# Nanobody design against a bacterial cupin protein

The target was a bacterial cupin type-2 domain-containing protein. Its binding site combined β-strands and neighboring loops, with hydrophobic, polar and charged side chains.

Target sequence: MEIIKMDQLKGTERWEGITVKKILKNEDTQVMNLVLQPGDKVPEHSVPVNVFFYIVEGKGTLRIGDEKKVVEAKDIIPCTPNTKMSLQADQGEKFVVLNIKTPSL

Starting nanobody (VHH) sequence: QVQLQESGGGVVGPGGSLRLACAFSGRTFDDYLIAWFRQTPGEERDFVAAINWKGNRASYGDFVEGRFTITRDNAKNTVNLQMNFLKPEDTADYYCAAVDVDFGLYFYDYWGQGTQVTVSS

This is the structural model for those sequences.
């Protein structure tokens, strides 16, 4: 049984201070952990596969298509293929999410 | 520096065929998913097709309806879009785009200049 300890992964810095950690990737599933500092934003993007987000910690705003909503820890937010998405951490605390793609890219 | 260059656009009659090509250079091609988008003036880009890094999994926009086929040649660093049974509504600028598959976030950071496809009677 493999156990992946997210806090032990170094990650790579993107978009001026956002840490991106590769958690898991196989042909069927791709999981990334995003660690945003207060106010950080992941730019608008889309992918040709199903995505969902799981909010691990903190509070932020997700845009899915034309809809924006505030989300918080334990929320799950699906995004259908080719739908635009972006996310931004609230001011005041870190915003930690998982991004899950099925299948992988 | 990733560079993408489209070719193969042109003018055809309804029901005709065109083959678009996307040439990739500047980085390791196998690290990238390649997609095609199209755009008409005043509208947002529409997803046409995508092909994974291995070339064994493709996806298509709903409007394609089985008429287009995306293929990938990793030895030649190219992606092709075979477009059959073209309709006037397929008239658009066609762009290829690339995203690094290793980050799992999908943002099309690299775009070609586009190639025009015109379907007219």

Residues were numbered sequentially along each chain, without an antibody numbering scheme. All structures were computed, so every effect on binding was a prediction rather than a measurement. Each trial mutated the incumbent, the best design so far. The first incumbent was the starting nanobody, which could not be placed reliably on the target.

## Trial 1: G104N+L105W+Y108I

G104N+L105W+Y108I, in the binder's CDR3 loop, was expected to hurt. Neither design had a dependable binding geometry, so contacts could not explain the decline.

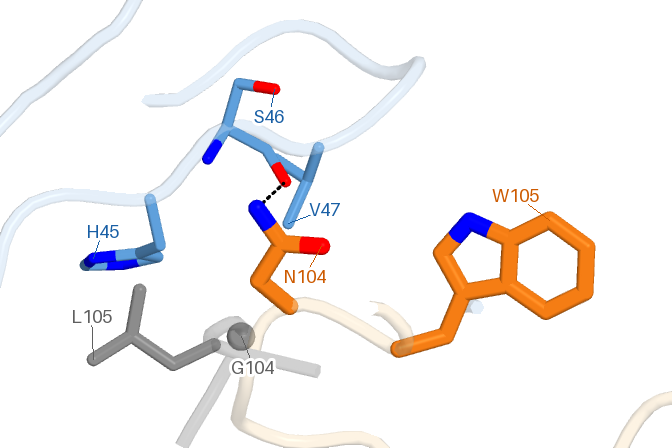
L105W and G104N near target H45, S46 and V47, with the old binder laid onto the new pose (old side chains gray, new orange, target residues blue). Each close-up shows one of several predicted models, with close polar atoms joined by dashes; the text follows the consensus of the predictions, so the two can differ.

## Trial 2: F103P+Y106R

Replacing two CDR3 aromatics through F103P+Y106R was also expected to hurt. Proline restricted the backbone and arginine added a charge, but with the placement still uncertain, neither could be blamed.

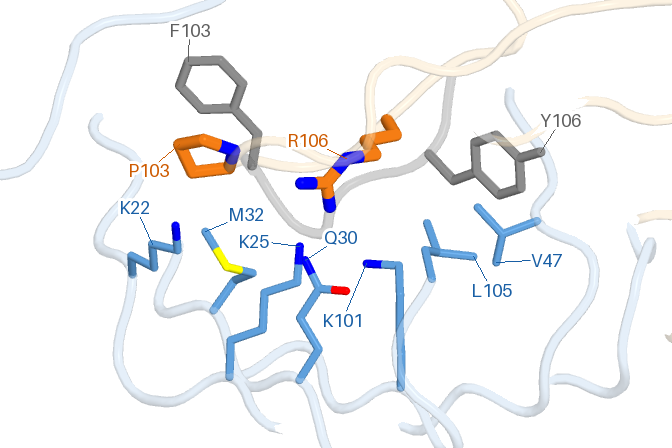
Y106R and F103P with target K22, K25, M32 and L105.

## Trial 3: G104D

G104D was expected to make little difference. An acidic side chain in place of this flexible CDR3 glycine left the binding geometry unresolved, and the starting design stayed.

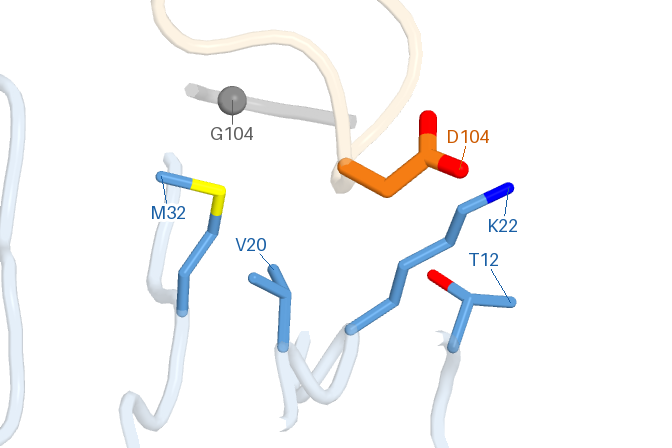
G104D near target T12, V20, K22 and M32, with the old binder overlaid on the new pose.

## Trial 4: S59T+L105H+F107Y

The combination S59T+L105H+F107Y was expected to hurt. It added a methyl group in CDR2 and made two CDR3 side chains more polar, but no trustworthy contacts were available to interpret.

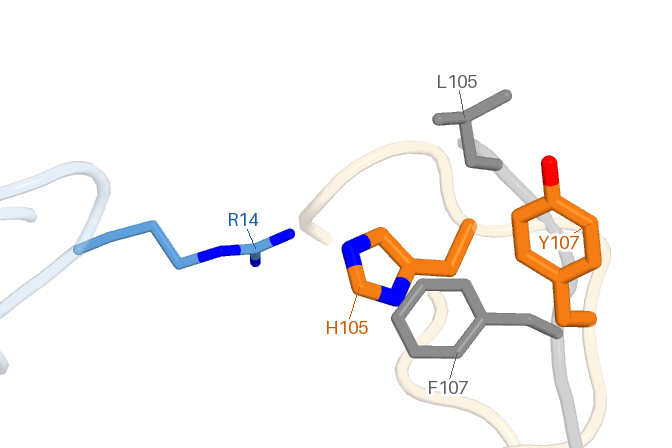
L105H and F107Y with target R14.

## Trial 5: R57Y+F103W

No real change was expected from R57Y+F103W. Trading a CDR2 charge for a ring and enlarging a CDR3 aromatic still gave no reliable placement.

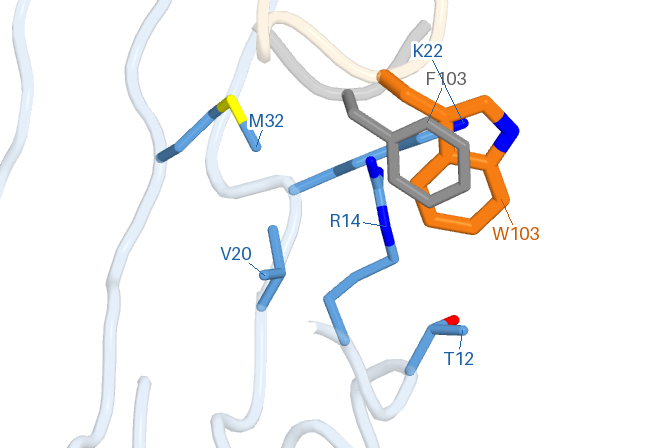
F103W among target T12, R14, V20, K22 and M32.

## Trial 6: F107M

F107M in CDR3 was expected to be roughly neutral. The flexible methionine lay against target W15, P43 and H45, whereas the phenylalanine's location had been uncertain. These contacts brought no clear advantage, and the mutation was dropped.

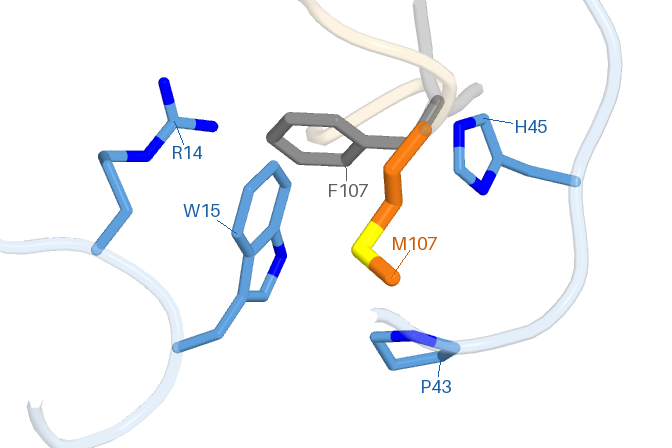
F107M beside target R14, W15, P43 and H45.

## Trial 7: L105R+Y106F

L105R+Y106F was expected to leave binding about the same. CDR3 gained a positive charge and lost a hydroxyl, but its position on the target remained unsettled.

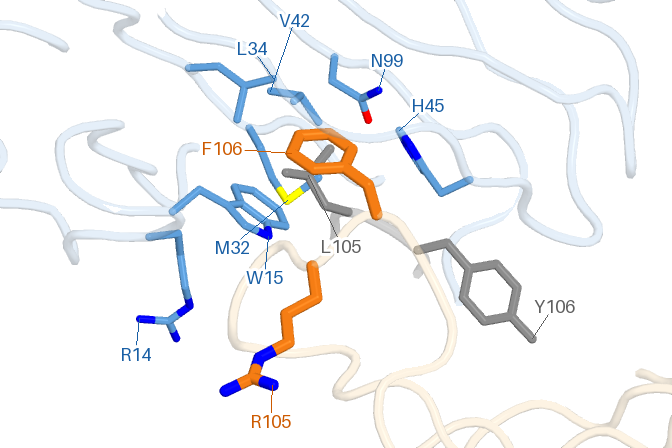
Y106F and L105R with target W15, M32, L34 and H45.

## Trial 8: V99L

V99L was expected to help, and the mutant became the incumbent. The binder now had a credible placement, in which CDR3 residue L99 grazed target V47 and L105. Leucine's extra reach may have suited these hydrophobic neighbors, although such light contact left room for an effect on loop shape.

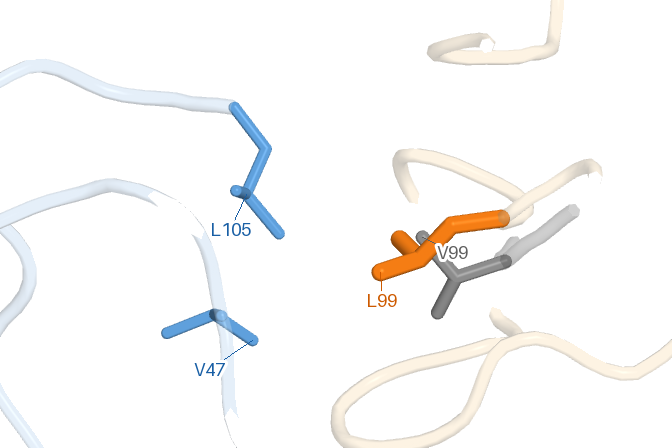
V99L beside target V47 and L105.

## Trial 9: K54Y

K54Y in CDR2 was expected to hurt badly. The lysine had formed a salt bridge with target E27, and with tyrosine the binder lost its reliable placement. This trial alone could not separate the loss of charge from the arrival of a bulky ring.

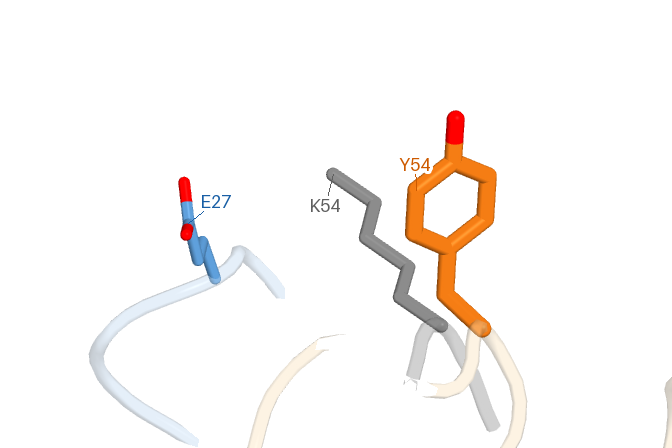
K54Y with target E27.

## Trial 10: S59N

Little effect was expected from S59N. The CDR2 serine had only brushed target P48, while asparagine rested against it and hydrogen-bonded to its backbone. The cost of stripping water from the amide may have offset the new bond, and S59 was kept.

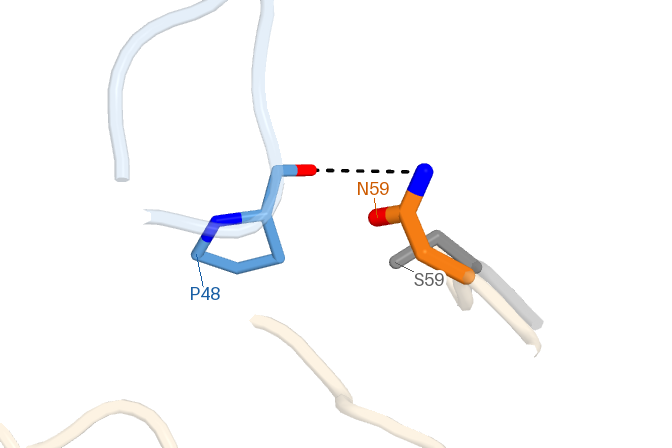
S59N next to target P48.

## Trial 11: L105V+Y106F

Together, L105V+Y106F was expected to help, and both mutations were carried forward. Binder L105 had leaned on target V20, whereas V105 met target M32 and L105. Binder F106 kept the tyrosine's contacts with target W15, L34 and H45 but lost the one with N99.

A compact side chain beside a less polar ring plausibly fitted this largely hydrophobic surface better. Neither mutation was tested alone, so the credit belonged to the pair.

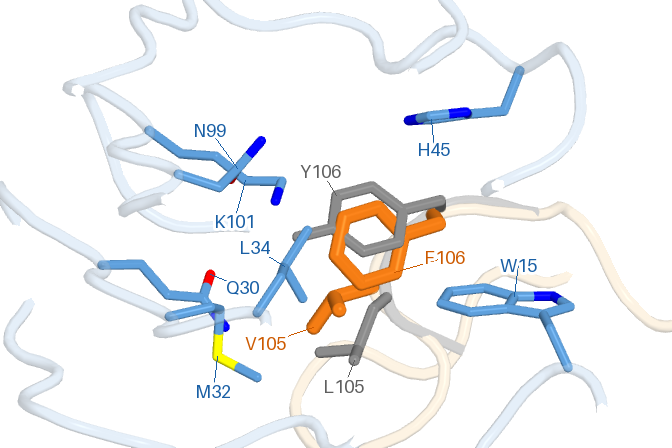
Y106F and L105V among target W15, M32, L34, H45 and N99.

## Trial 12: R57S+F103Y+Y108L

R57S+F103Y+Y108L was expected to hurt severely. Binder R57 had hydrogen-bonded to the backbone of target E27 and S104 and rested on P103. Binder F103 had made a backbone hydrogen bond to target R14 and lain against K22, while binder Y108 had skimmed target S46 and P48. The mutant could no longer be placed with confidence. Serine was probably too short to replace arginine's bonds, but the trial did not isolate that cause.

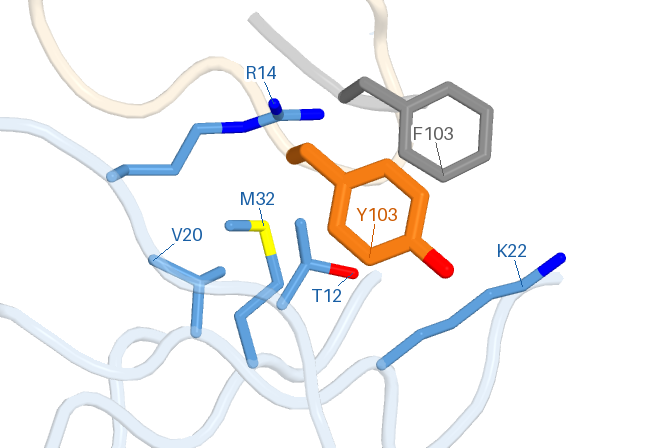
F103Y with target T12, R14, V20, K22 and M32.

## Trial 13: A50G+F103Y

The pair A50G+F103Y was expected to hurt. Binder Y103 preserved the backbone bond to target R14 and the contact with K22. In CDR2, A50 had touched target P48, but glycine, lacking the methyl group, made no lasting contact.

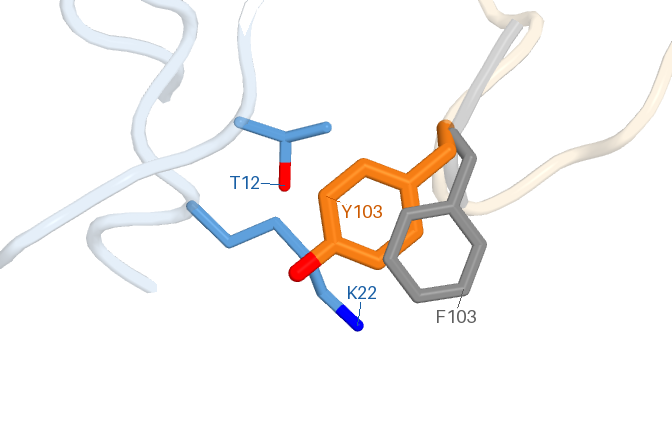
F103Y near target T12 and K22.

## Trial 14: F103Y

Alone, F103Y was expected to change little, and it was not adopted. The backbone bond to target R14 survived, although the packing against K22 did not. This suggested that the declines in trials 12 and 13 came mainly from R57S+Y108L and A50G, respectively.

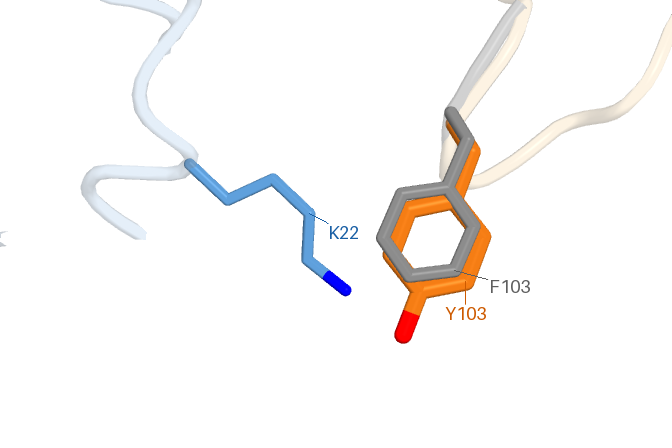
F103Y beside target K22.

## Trial 15: K54E

The charge reversal K54E was expected to be about neutral, so the lysine stayed. Its salt bridge with target E27 gave way to two neighboring negative charges without an evident penalty. The bridge therefore seemed dispensable, and the K54Y result more likely reflected tyrosine's bulk or shape.

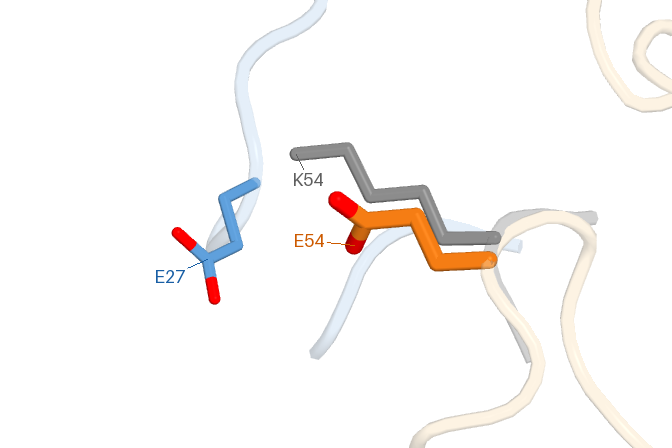
K54E with target E27.

## Trial 16: L33G

L33G in CDR1 was expected to hurt greatly. Leucine had sat against target P48, and without it the binding geometry became uncertain. As with A50G, removing nonpolar contact from this proline appeared costly, though added backbone flexibility could also have contributed.

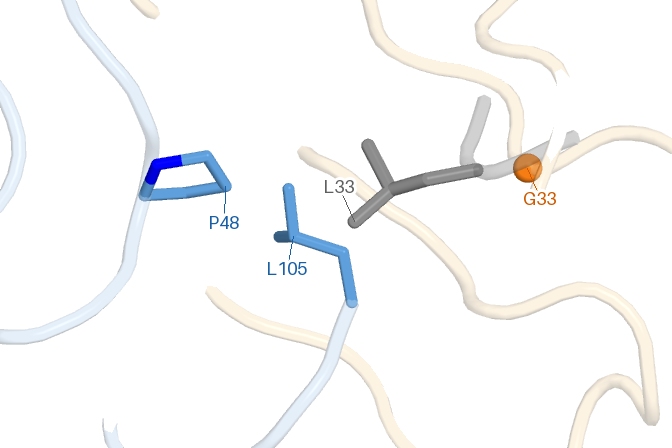
L33G with target P48 and L105.

## Trial 17: F107G

F107G was expected to help and entered the incumbent. The phenylalanine had pressed against target W15, P43 and H45, while glycine only grazed H45 and S46. Elsewhere, binder L99 gained firmer contact with target V47, and binder D102 gained packing and a salt bridge with target K22. Binder F106 lost its contact with target H45. Removing the ring may have let CDR3 settle better as a whole, outweighing the local losses.

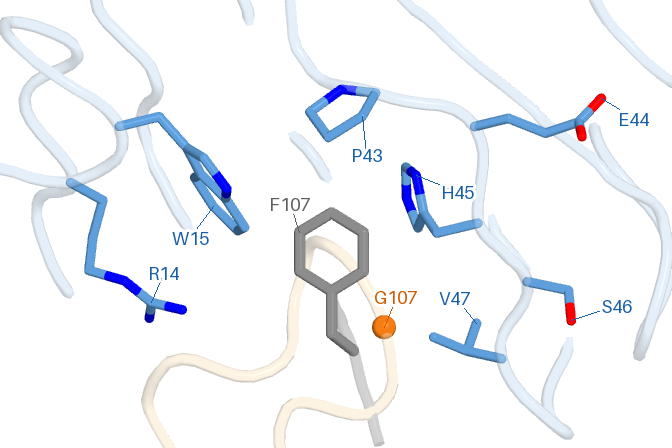
F107G near target W15, P43, H45 and S46.

## Trial 18: D30T+F106L+D109A

The triple mutation D30T+F106L+D109A was expected to help, and all three were retained. Binder F106 had contacted target W15, V20, L34 and V42, whereas L106 lay against R14 and W15. Binder position 109 lost a faint contact with target R14, and position 30 had no persistent partner before or after.

Binder R57 gained a hydrogen bond to the backbone of target E27. Binder V105 gained packing with target W15 and H45 but lost its backbone bond to H45 and its contact with N99, and binder F103 left target T12. Repacking around the smaller leucine and removal of two negative charges were both possible explanations.

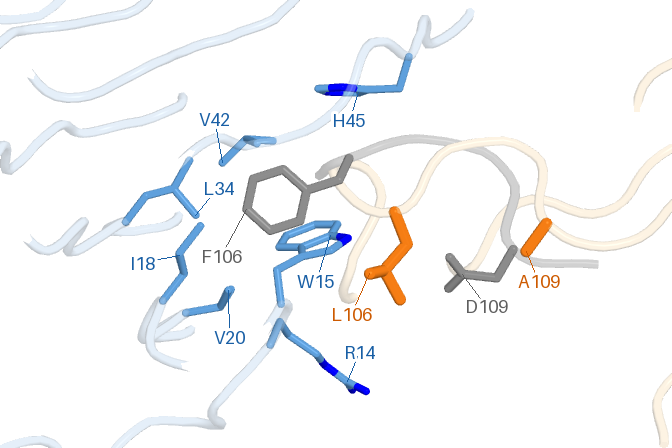
F106L and D109A with target R14, W15, V20, L34 and V42.

## Trial 19: V101W

V101W was expected to hurt substantially. The CDR3 valine had made backbone hydrogen bonds to target K25 and Q30 while touching target L105. Tryptophan contacted K25 and L105, but those bonds disappeared. Binder D102 also lost its packing with target K22, as did binder V105 with target W15 and H45. The large ring probably displaced the loop.

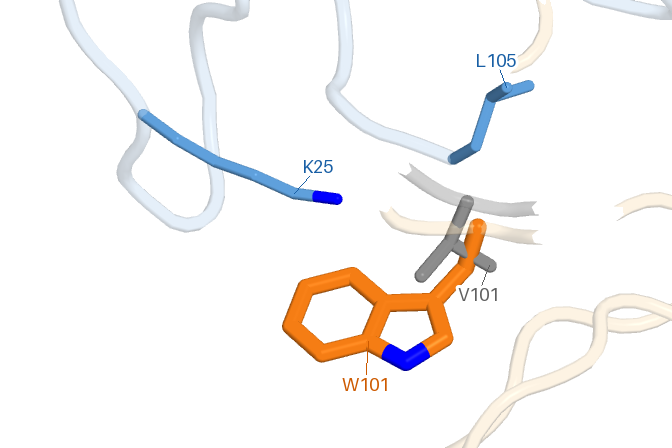
V101W beside target K25 and L105.

## The final design

The best design came from trial 18 and carried D30T+V99L+L105V+Y106L+F107G+D109A. Together these mutations were expected to help greatly relative to the start, and the interface was modeled with confidence.

Final sequence: QVQLQESGGGVVGPGGSLRLACAFSGRTFTDYLIAWFRQTPGEERDFVAAINWKGNRASYGDFVEGRFTITRDNAKNTVNLQMNFLKPEDTADYYCAALDVDFGVLGYAYWGQGTQVTVSS

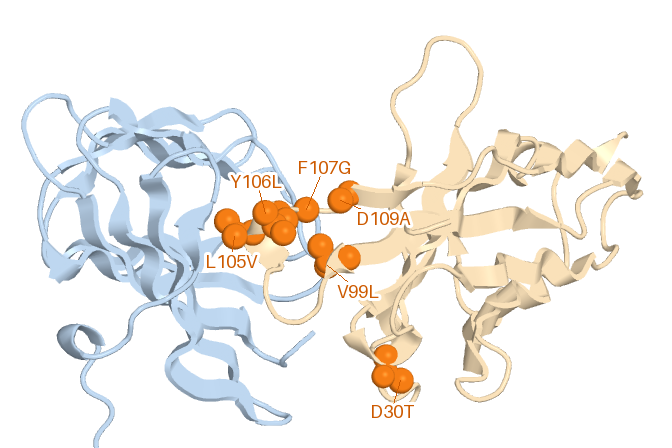
The final complex, with the target pale blue, the binder pale orange and side chains that differ from the start as orange spheres.

## What the predictions favored

CDR3 carried much of the modeled interface, largely through modest aliphatic side chains. Binder L99 met target V47 and L105, binder V105 met target W15, L34 and H45, and binder L106 met target R14 and W15. Compact V101 allowed backbone bonds to target K25 and Q30, and acidic D102 paired with target K22 and K25. Binder F103 covered target V20 and K22, at a position that had tolerated tyrosine. At binder position 107, glycine was preferred to phenylalanine.

Outside CDR3, the predictions favored nonpolar cover for target P48, supplied by binder L33, A50 and framework F47. Binder R57 bonded to the backbone of target E27, and framework E44 formed a salt bridge with target K84, though neither was tested alone.

The predictions argued against glycine at binder position 33 and probably 50, tyrosine at 54, tryptophan at 101, and probably R57S+Y108L. An extra hydrogen bond at 59 or a salt bridge at 54 mattered little beside keeping target P48 covered and giving CDR3 room to fit.